Biochemist: What is the target, and where does the binder sit?

Structural biologist: It is a VOC domain-containing protein. The site spans several strands and their neighboring loops, rich in aromatic side chains, histidine and methionine. All structures and outcomes here are computed predictions, not laboratory measurements.

Biochemist: The target sequence is: MTDTEQPSQPNIPAKGGLVTYVMVDGAVKAAEFYERAFGAERAFMYPADEQGRTMHIHLYVNGSSLMLGDFYPEHGFGVEKPQAFSLQLLVDDLDPWWARAVEAGAEVIMEPQVMFWGDRWGQLRDPFGVTWAINAPVKA

The starting design, a helical minibinder of 76 residues, is: SEEEREREKERLIELLVEKLLAKARESGADEGELAQVRMFEEEAPNMGLADIHALFEPIMDMLIRGGAARAREAAQ

Backbone model:
Amino acid sequence: MTDTEQPSQPNIPAKGGLVTYVMVDGAVKAAEFYERAFGAERAFMYPADEQGRTMHIHLYVNGSSLMLGDFYPEHGFGVEKPQAFSLQLLVDDLDPWWARAVEAGAEVIMEPQVMFWGDRWGQLRDPFGVTWAINAPVKA
Amino acid sequence: SEEEREREKERLIELLVEKLLAKARESGADEGELAQVRMFEEEAPNMGLADIHALFEPIMDMLIRGGAARAREAAQ
Repeated sequence: MTDTEQPSQPNIPAKGGLVTYVMVDGAVKAAEFYERAFGAERAFMYPADEQGRTMHIHLYVNGSSLMLGDFYPEHGFGVEKPQAFSLQLLVDDLDPWWARAVEAGAEVIMEPQVMFWGDRWGQLRDPFGVTWAINAPVKA
Repeated sequence: SEEEREREKERLIELLVEKLLAKARESGADEGELAQVRMFEEEAPNMGLADIHALFEPIMDMLIRGGAARAREAAQ
């Protein structure tokens, strides 16, 4: 290891068996929001173009990989709103996660409450149109 | 070994760049599209394997869609 301290190639593992790739309008700003809202760690960001867009960002969110990028309408990738899915954070304590996300600017869709499956669950919309849920066990 | 893994990553990058360049020629890629292919070649050594694969697809799709759009314009 010490004898090979000049690697030309960093090791950036994907974390999780399934990795989401989300297209949003304003991926760099979305990554900054996820850093504030969910403590996301930036694993890699492909260089932004002159318009501030990038084709690829890799974040670690709660120990799993999230990948995202901008739309490029001039190349046939028209801007669309994310819909028909949600991203769920499974955490041990809902309240600090919820407070951080709301403070960062997420819109509340459903306040945290005990659901029929026995956990506390709430739902948020981020400024980029992505729907998030936070789920945690009820503490005794 | 780690050296074998690095050589395999380099070969993968070369293969993917060859595929992108071939598609770029076939599709009549414009300067913005060619710049993305060049940036991919420049940045790929600094990326993880999962990132390389994930980024290859949208760049390829860009080339394909751009080619289709140019062909549609030429037919009008």

Each variant makes swaps in the best binder so far, the parent sequence. What does E6R do?

Structural biologist: E6, in helix 1, rests against target Q9. Predicted binding is essentially unchanged, so the parent sequence stays. Arginine touches the same glutamine, suggesting that charge matters little here.

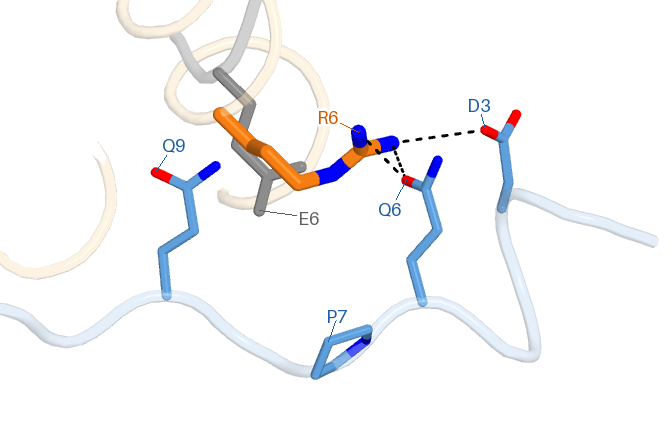
E6R near target D3, Q6, P7 and Q9, with the old side chain gray, the new one orange and target residues blue. In every panel, a dashed line is a polar contact in that particular model; the description keeps to bonds found in a majority of the models.

Biochemist: What about L55R?

Structural biologist: L55, in helix 3, nestles against target Y46, M55 and H56. The variant ranks far worse and is dropped. It has no reliable docked arrangement, probably because burying a charge in this largely nonpolar patch is costly.

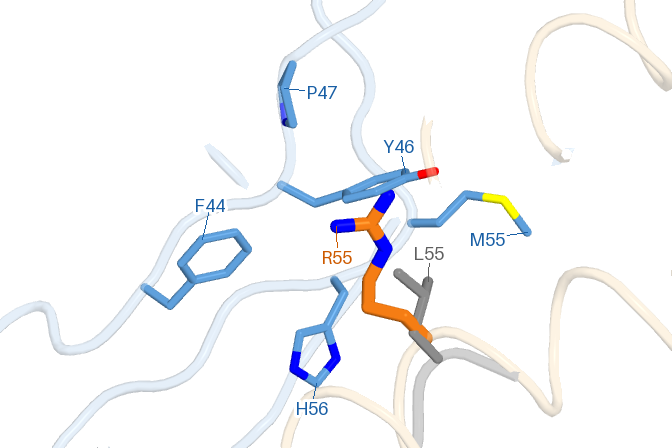
L55R laid onto the earlier design's pose, with target F44, Y46, P47, M55 and H56.

Biochemist: And E33T?

Structural biologist: E33, in helix 2, only grazes target H75. The variant ranks about level and is not kept. Threonine is equally peripheral, and although binder P58 and M62 now meet target M55, that brings no evident benefit.

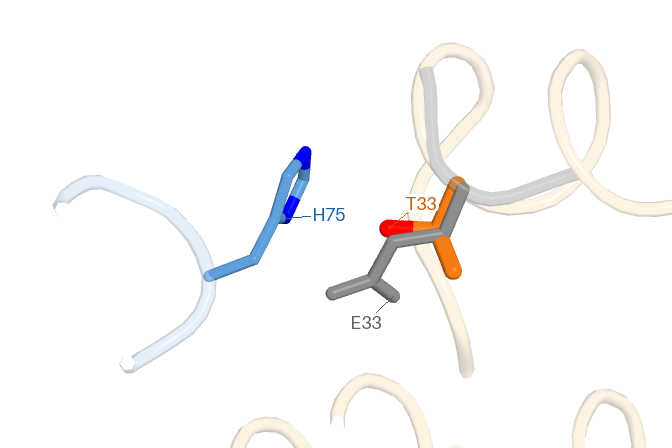
E33T beside target H75.

Biochemist: How does L55I fare?

Structural biologist: The leucine contacts target Y46, M55 and H56. Predicted binding holds steady, and leucine stays. Isoleucine keeps Y46 and H56 but misses M55, while binder M47 gains target Y46 and binder R65 loses its hydrogen bond to target G76. Unlike arginine, another aliphatic side chain seems acceptable.

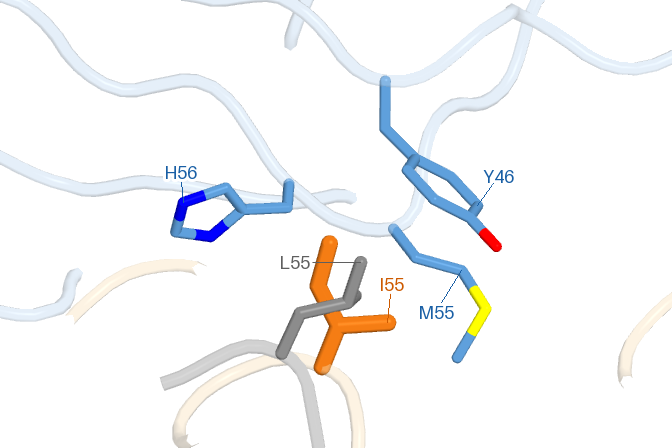
L55I with target Y46, M55 and H56.

Biochemist: What happens with A54L/M62S?

Structural biologist: Both are in helix 3, A54 against target Y21 and M62 against target H75 and F77. Predicted binding is sharply reduced, so neither is kept. The binder can no longer be placed with confidence. Leucine may crowd the tyrosine, or serine may give up useful packing, but this pair cannot separate those effects.

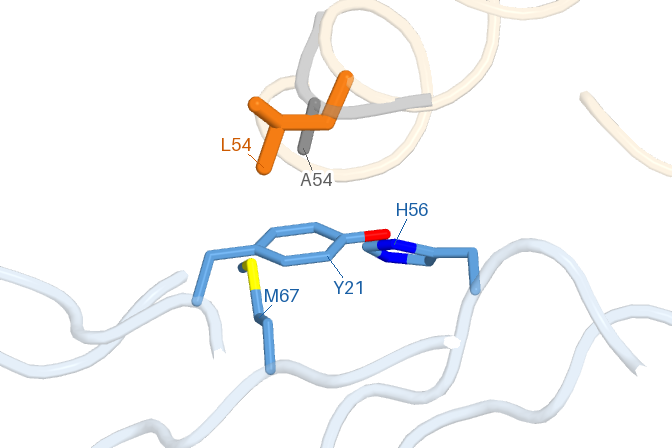
A54L with target Y21, H56 and M67.

Biochemist: And M39W?

Structural biologist: M39, in helix 2, lies against target Y46 and P47. The swap is expected to hurt, and methionine stays. Tryptophan reaches both residues, but binder E43 loses them, and binder D61 loses target F77. The bulky ring may displace its neighbor, outweighing a new hydrogen bond from binder Q36 to target Y46 and contact between binder R65 and target H75.

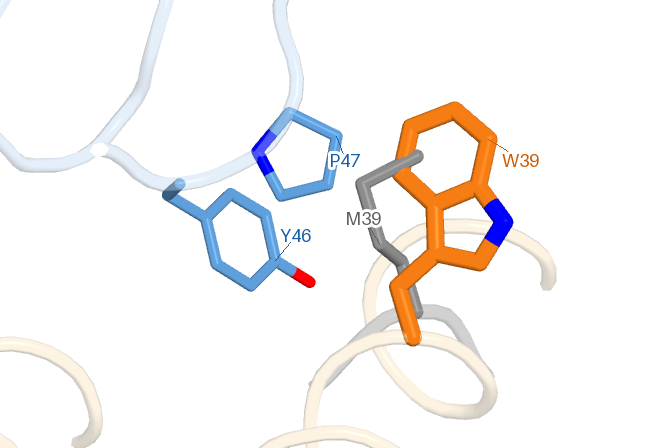
M39W with target Y46 and P47.

Biochemist: What about M62S/R65K?

Structural biologist: M62 touches target H75 and F77. R65, a turn further along, lies against target G76 and F77 and hydrogen bonds to the G76 backbone. The ranking hardly moves, so the parent sequence stands. Serine still touches H75 and lysine bonds to its backbone, but both lose F77, as does binder D61. Tolerance of serine here points toward A54L as the earlier problem, though that swap is never made alone.

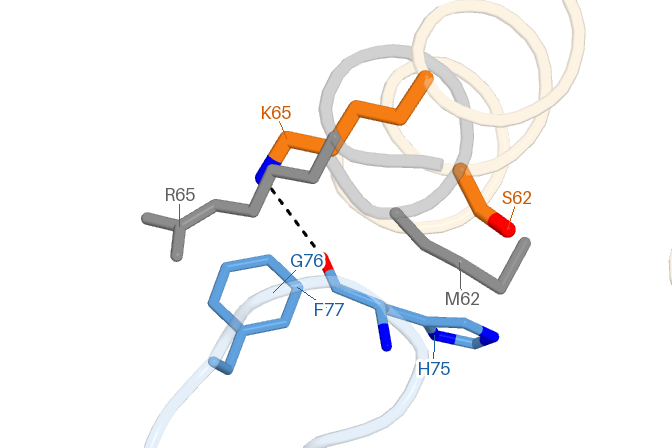
M62S/R65K with target H75, G76 and F77.

Biochemist: What does E6S do?

Structural biologist: The glutamate leans on target Q9. Predicted binding is unchanged, and E6 stays. Serine hydrogen bonds to Q9, but such a bond may simply replace one with water.

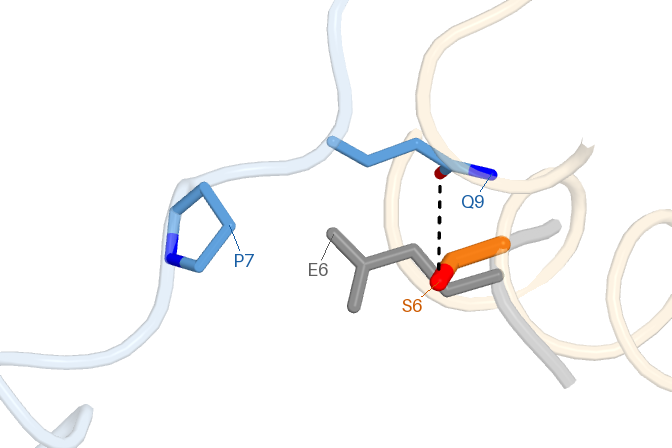
E6S near target P7 and Q9.

Biochemist: And G32F?

Structural biologist: G32, in helix 2, has no consistent contact with the target. Predicted binding is improved, and this becomes the parent sequence. Phenylalanine settles against target Y72 and H75, while binder M62 gains target M55. The ring probably covers aromatic loop surface that glycine leaves bare, and replacing glycine may also steady the helix.

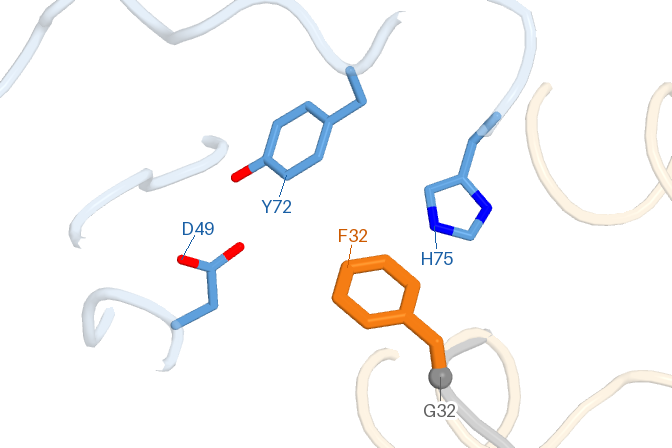
G32F with target D49, Y72 and H75.

Biochemist: How does F32R/M47I fare?

Structural biologist: F32 sits against target Y72 and H75, and binder M47, in the loop before helix 3, against target F44. This variant ranks far worse and is discarded. No dependable placement emerges. Losing the ring or branching the loop side chain could each be responsible.

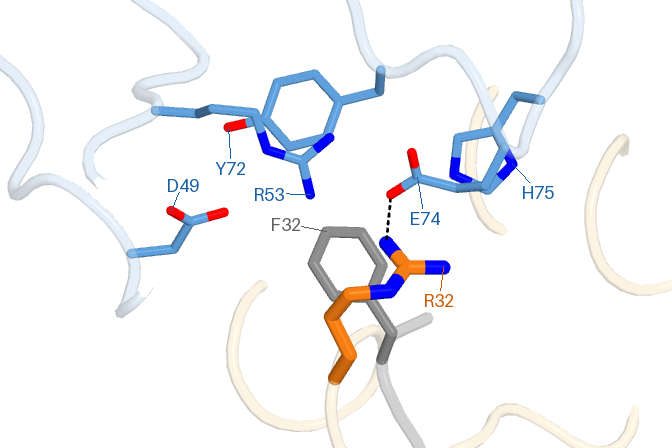
F32R with target D49, R53, Y72, E74 and H75.

Biochemist: What about F32H?

Structural biologist: Again the phenylalanine starts against target Y72 and H75. The swap is expected to hurt, so F32 remains. Histidine keeps both partners and hydrogen bonds to H75. Binder E33 also meets H75, while binder M62 loses target M55. A larger, less polar ring seems worth more here than the added bond.

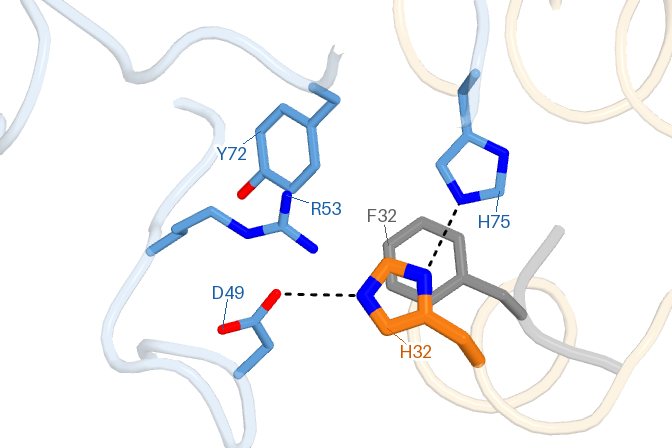
F32H with target D49, R53, Y72 and H75.

Biochemist: And L55H?

Structural biologist: Leucine fills the space by target Y46, M55 and H56. Predicted binding is reduced, and the swap is dropped. Histidine touches the same residues, and binder E33 gains a hydrogen bond to target H75. Taken with arginine and isoleucine, this suggests that the patch prefers aliphatic side chains to polar ones.

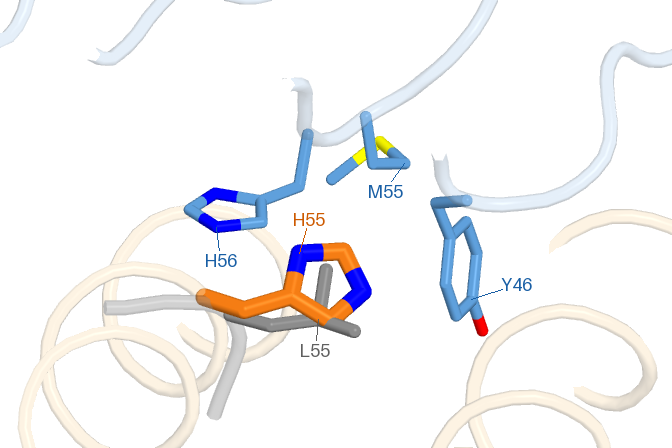
L55H with target Y46, M55 and H56.

Biochemist: What does D61S do?

Structural biologist: D61, in helix 3, touches target F77. The variant ranks about the same and is set aside. Serine maintains the contact, so the negative charge appears dispensable.

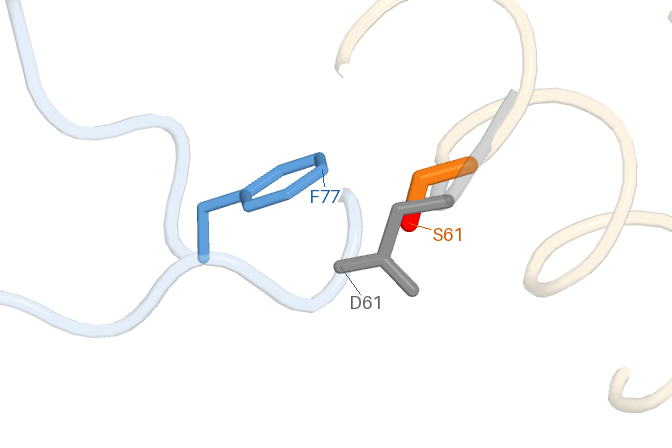
D61S beside target F77.

Biochemist: How about G48M?

Structural biologist: G48, in the binder's loop, just brushes target I12. The variant ranks worse, and glycine stays. Methionine reaches target H58, and binder F32 and E33 gain contacts with target D49 and H75 respectively, while binder M62 loses target F77. The contacts do not readily explain the result. Perhaps the turn needs glycine's backbone freedom.

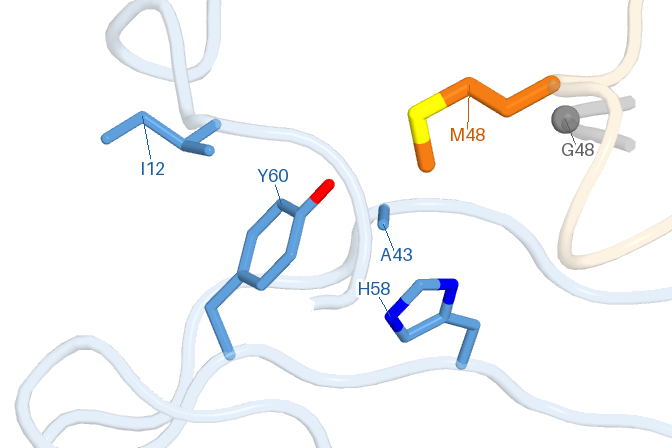
G48M with target I12, A43, H58 and Y60.

Biochemist: And M39L/D61Q?

Structural biologist: M39 contacts target Y46 and P47, and binder D61 contacts target F77. Predicted binding is about the same, so neither swap carries forward. Both new residues keep those partners, and binder E33 hydrogen bonds to target H75. Leucine seems to fit where tryptophan is too bulky.

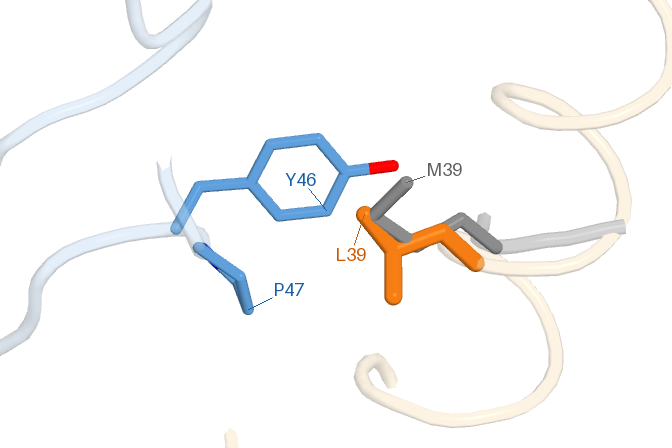
M39L with target Y46 and P47.

Biochemist: What happens with N46K/A69L?

Structural biologist: N46, at the end of helix 2, skims target P10, I12 and F44. Binder A69, in helix 3, has no lasting target contact. The pair is expected to help, and both enter the parent sequence. Lysine only skims I12 and F44, and leucine lightly touches target E74 and G76. Binder F32 gains target D49, binder E33 bonds to target H75, and binder M62 loses target F77. Those same shifts accompany G48M, so the contacts leave the gain unexplained, and neither swap can take sole credit.

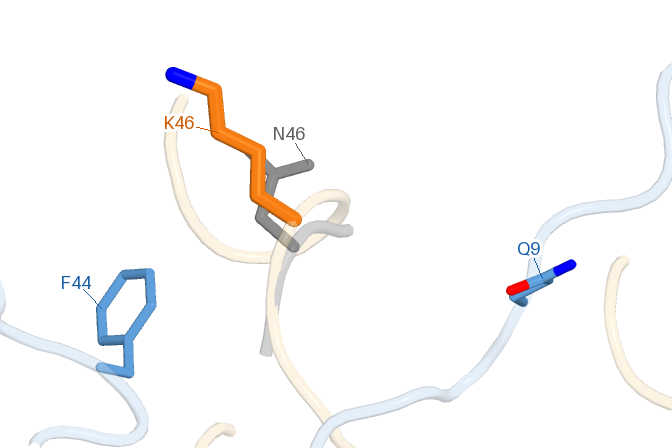
N46K near target Q9 and F44.

Biochemist: What about P58R?

Structural biologist: P58 sits within helix 3, against target Y21 and M55. The variant ranks better and becomes the parent sequence. Arginine keeps both, adds target M23, and hydrogen bonds to the backbones of target M55 and D70. Binder Q36 and I59 lose M55, and binder F40 loses its backbone hydrogen bond to target Y46. The trade probably pays because arginine's long stem covers nonpolar surface while its tip reaches backbone carbonyls. Removing proline may also favor the helix.

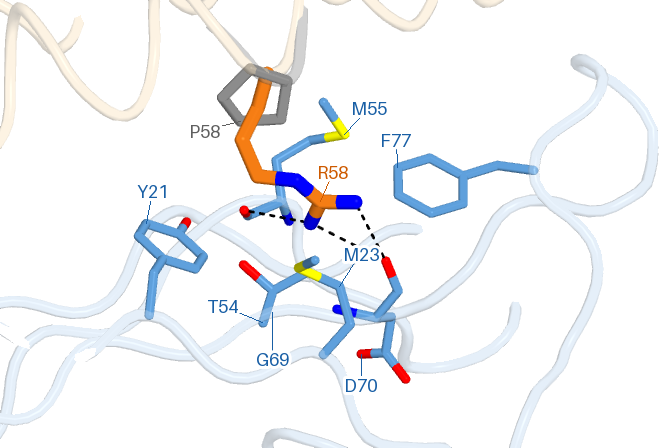
P58R with target Y21, M23, T54, M55, G69, D70 and F77.

Biochemist: And F32Y?

Structural biologist: F32 now lies against target D49, Y72 and H75. Predicted binding is effectively unchanged, so phenylalanine stays. Tyrosine preserves that packing and hydrogen bonds to D49, suggesting that the shared ring does most of the work.

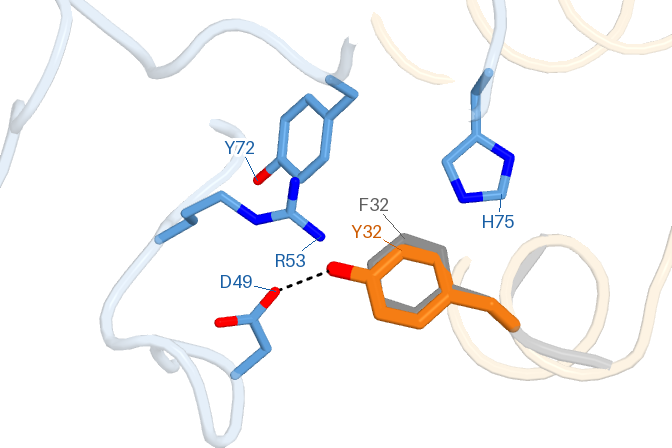
F32Y with target D49, R53, Y72 and H75.

Biochemist: What does K46R do?

Structural biologist: K46 makes only glancing contact with target P10, I12 and F44. The variant ranks level, and lysine is retained. Arginine sits just as loosely, so these positive side chains seem interchangeable at this edge.

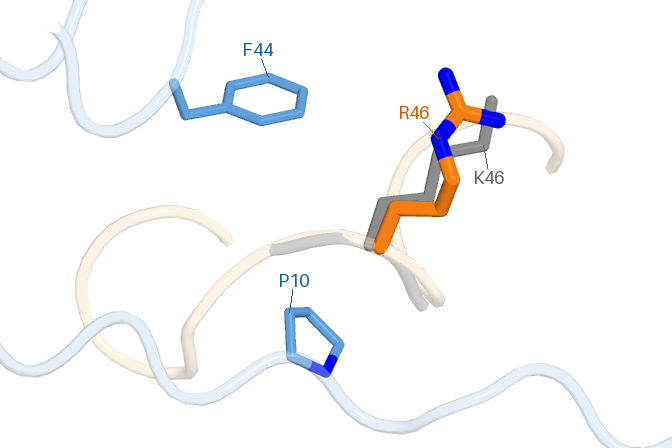
K46R near target P10 and F44.

Biochemist: Which design is best overall?

Structural biologist: The one carrying G32F/N46K/P58R/A69L. It ranks far better than the start, and its interface is confidently predicted. Its sequence is: SEEEREREKERLIELLVEKLLAKARESGADEFELAQVRMFEEEAPKMGLADIHALFERIMDMLIRGGALRAREAAQ

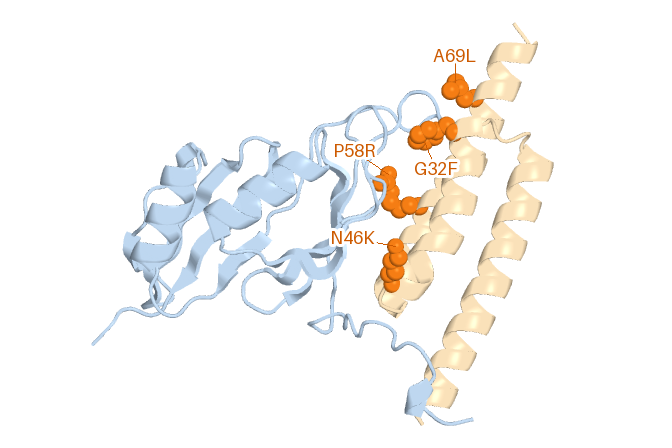
The whole final complex, with the target pale blue, the binder pale orange and side chains that differ from the start as orange spheres.

Biochemist: So what does this target want from a binder?

Structural biologist: The predictions favor leucine or isoleucine at binder position 55, against target Y46 and H56, and phenylalanine or tyrosine at 32, against target Y72 and H75. At binder position 58 they favor arginine, lying across target Y21, M23 and M55 and bonding to the target backbone. Methionine or leucine suits binder position 39, and K46 with L69 is favored as a pair.

The modelled interface also includes binder D51 bonding to target H56 and H58, binder Q36 and E43 on target Y46, and binder M47 on target F44, though no variant isolates their contributions. Binder positions 6, 33 and 61 tolerate the swaps tried.

The predictions argue against arginine or histidine at binder position 55, histidine at 32, tryptophan at 39 and methionine in place of G48, as well as the pairs A54L/M62S and F32R/M47I. Overall they favor well-fitted nonpolar packing, and an extra hydrogen bond alone is not expected to help much.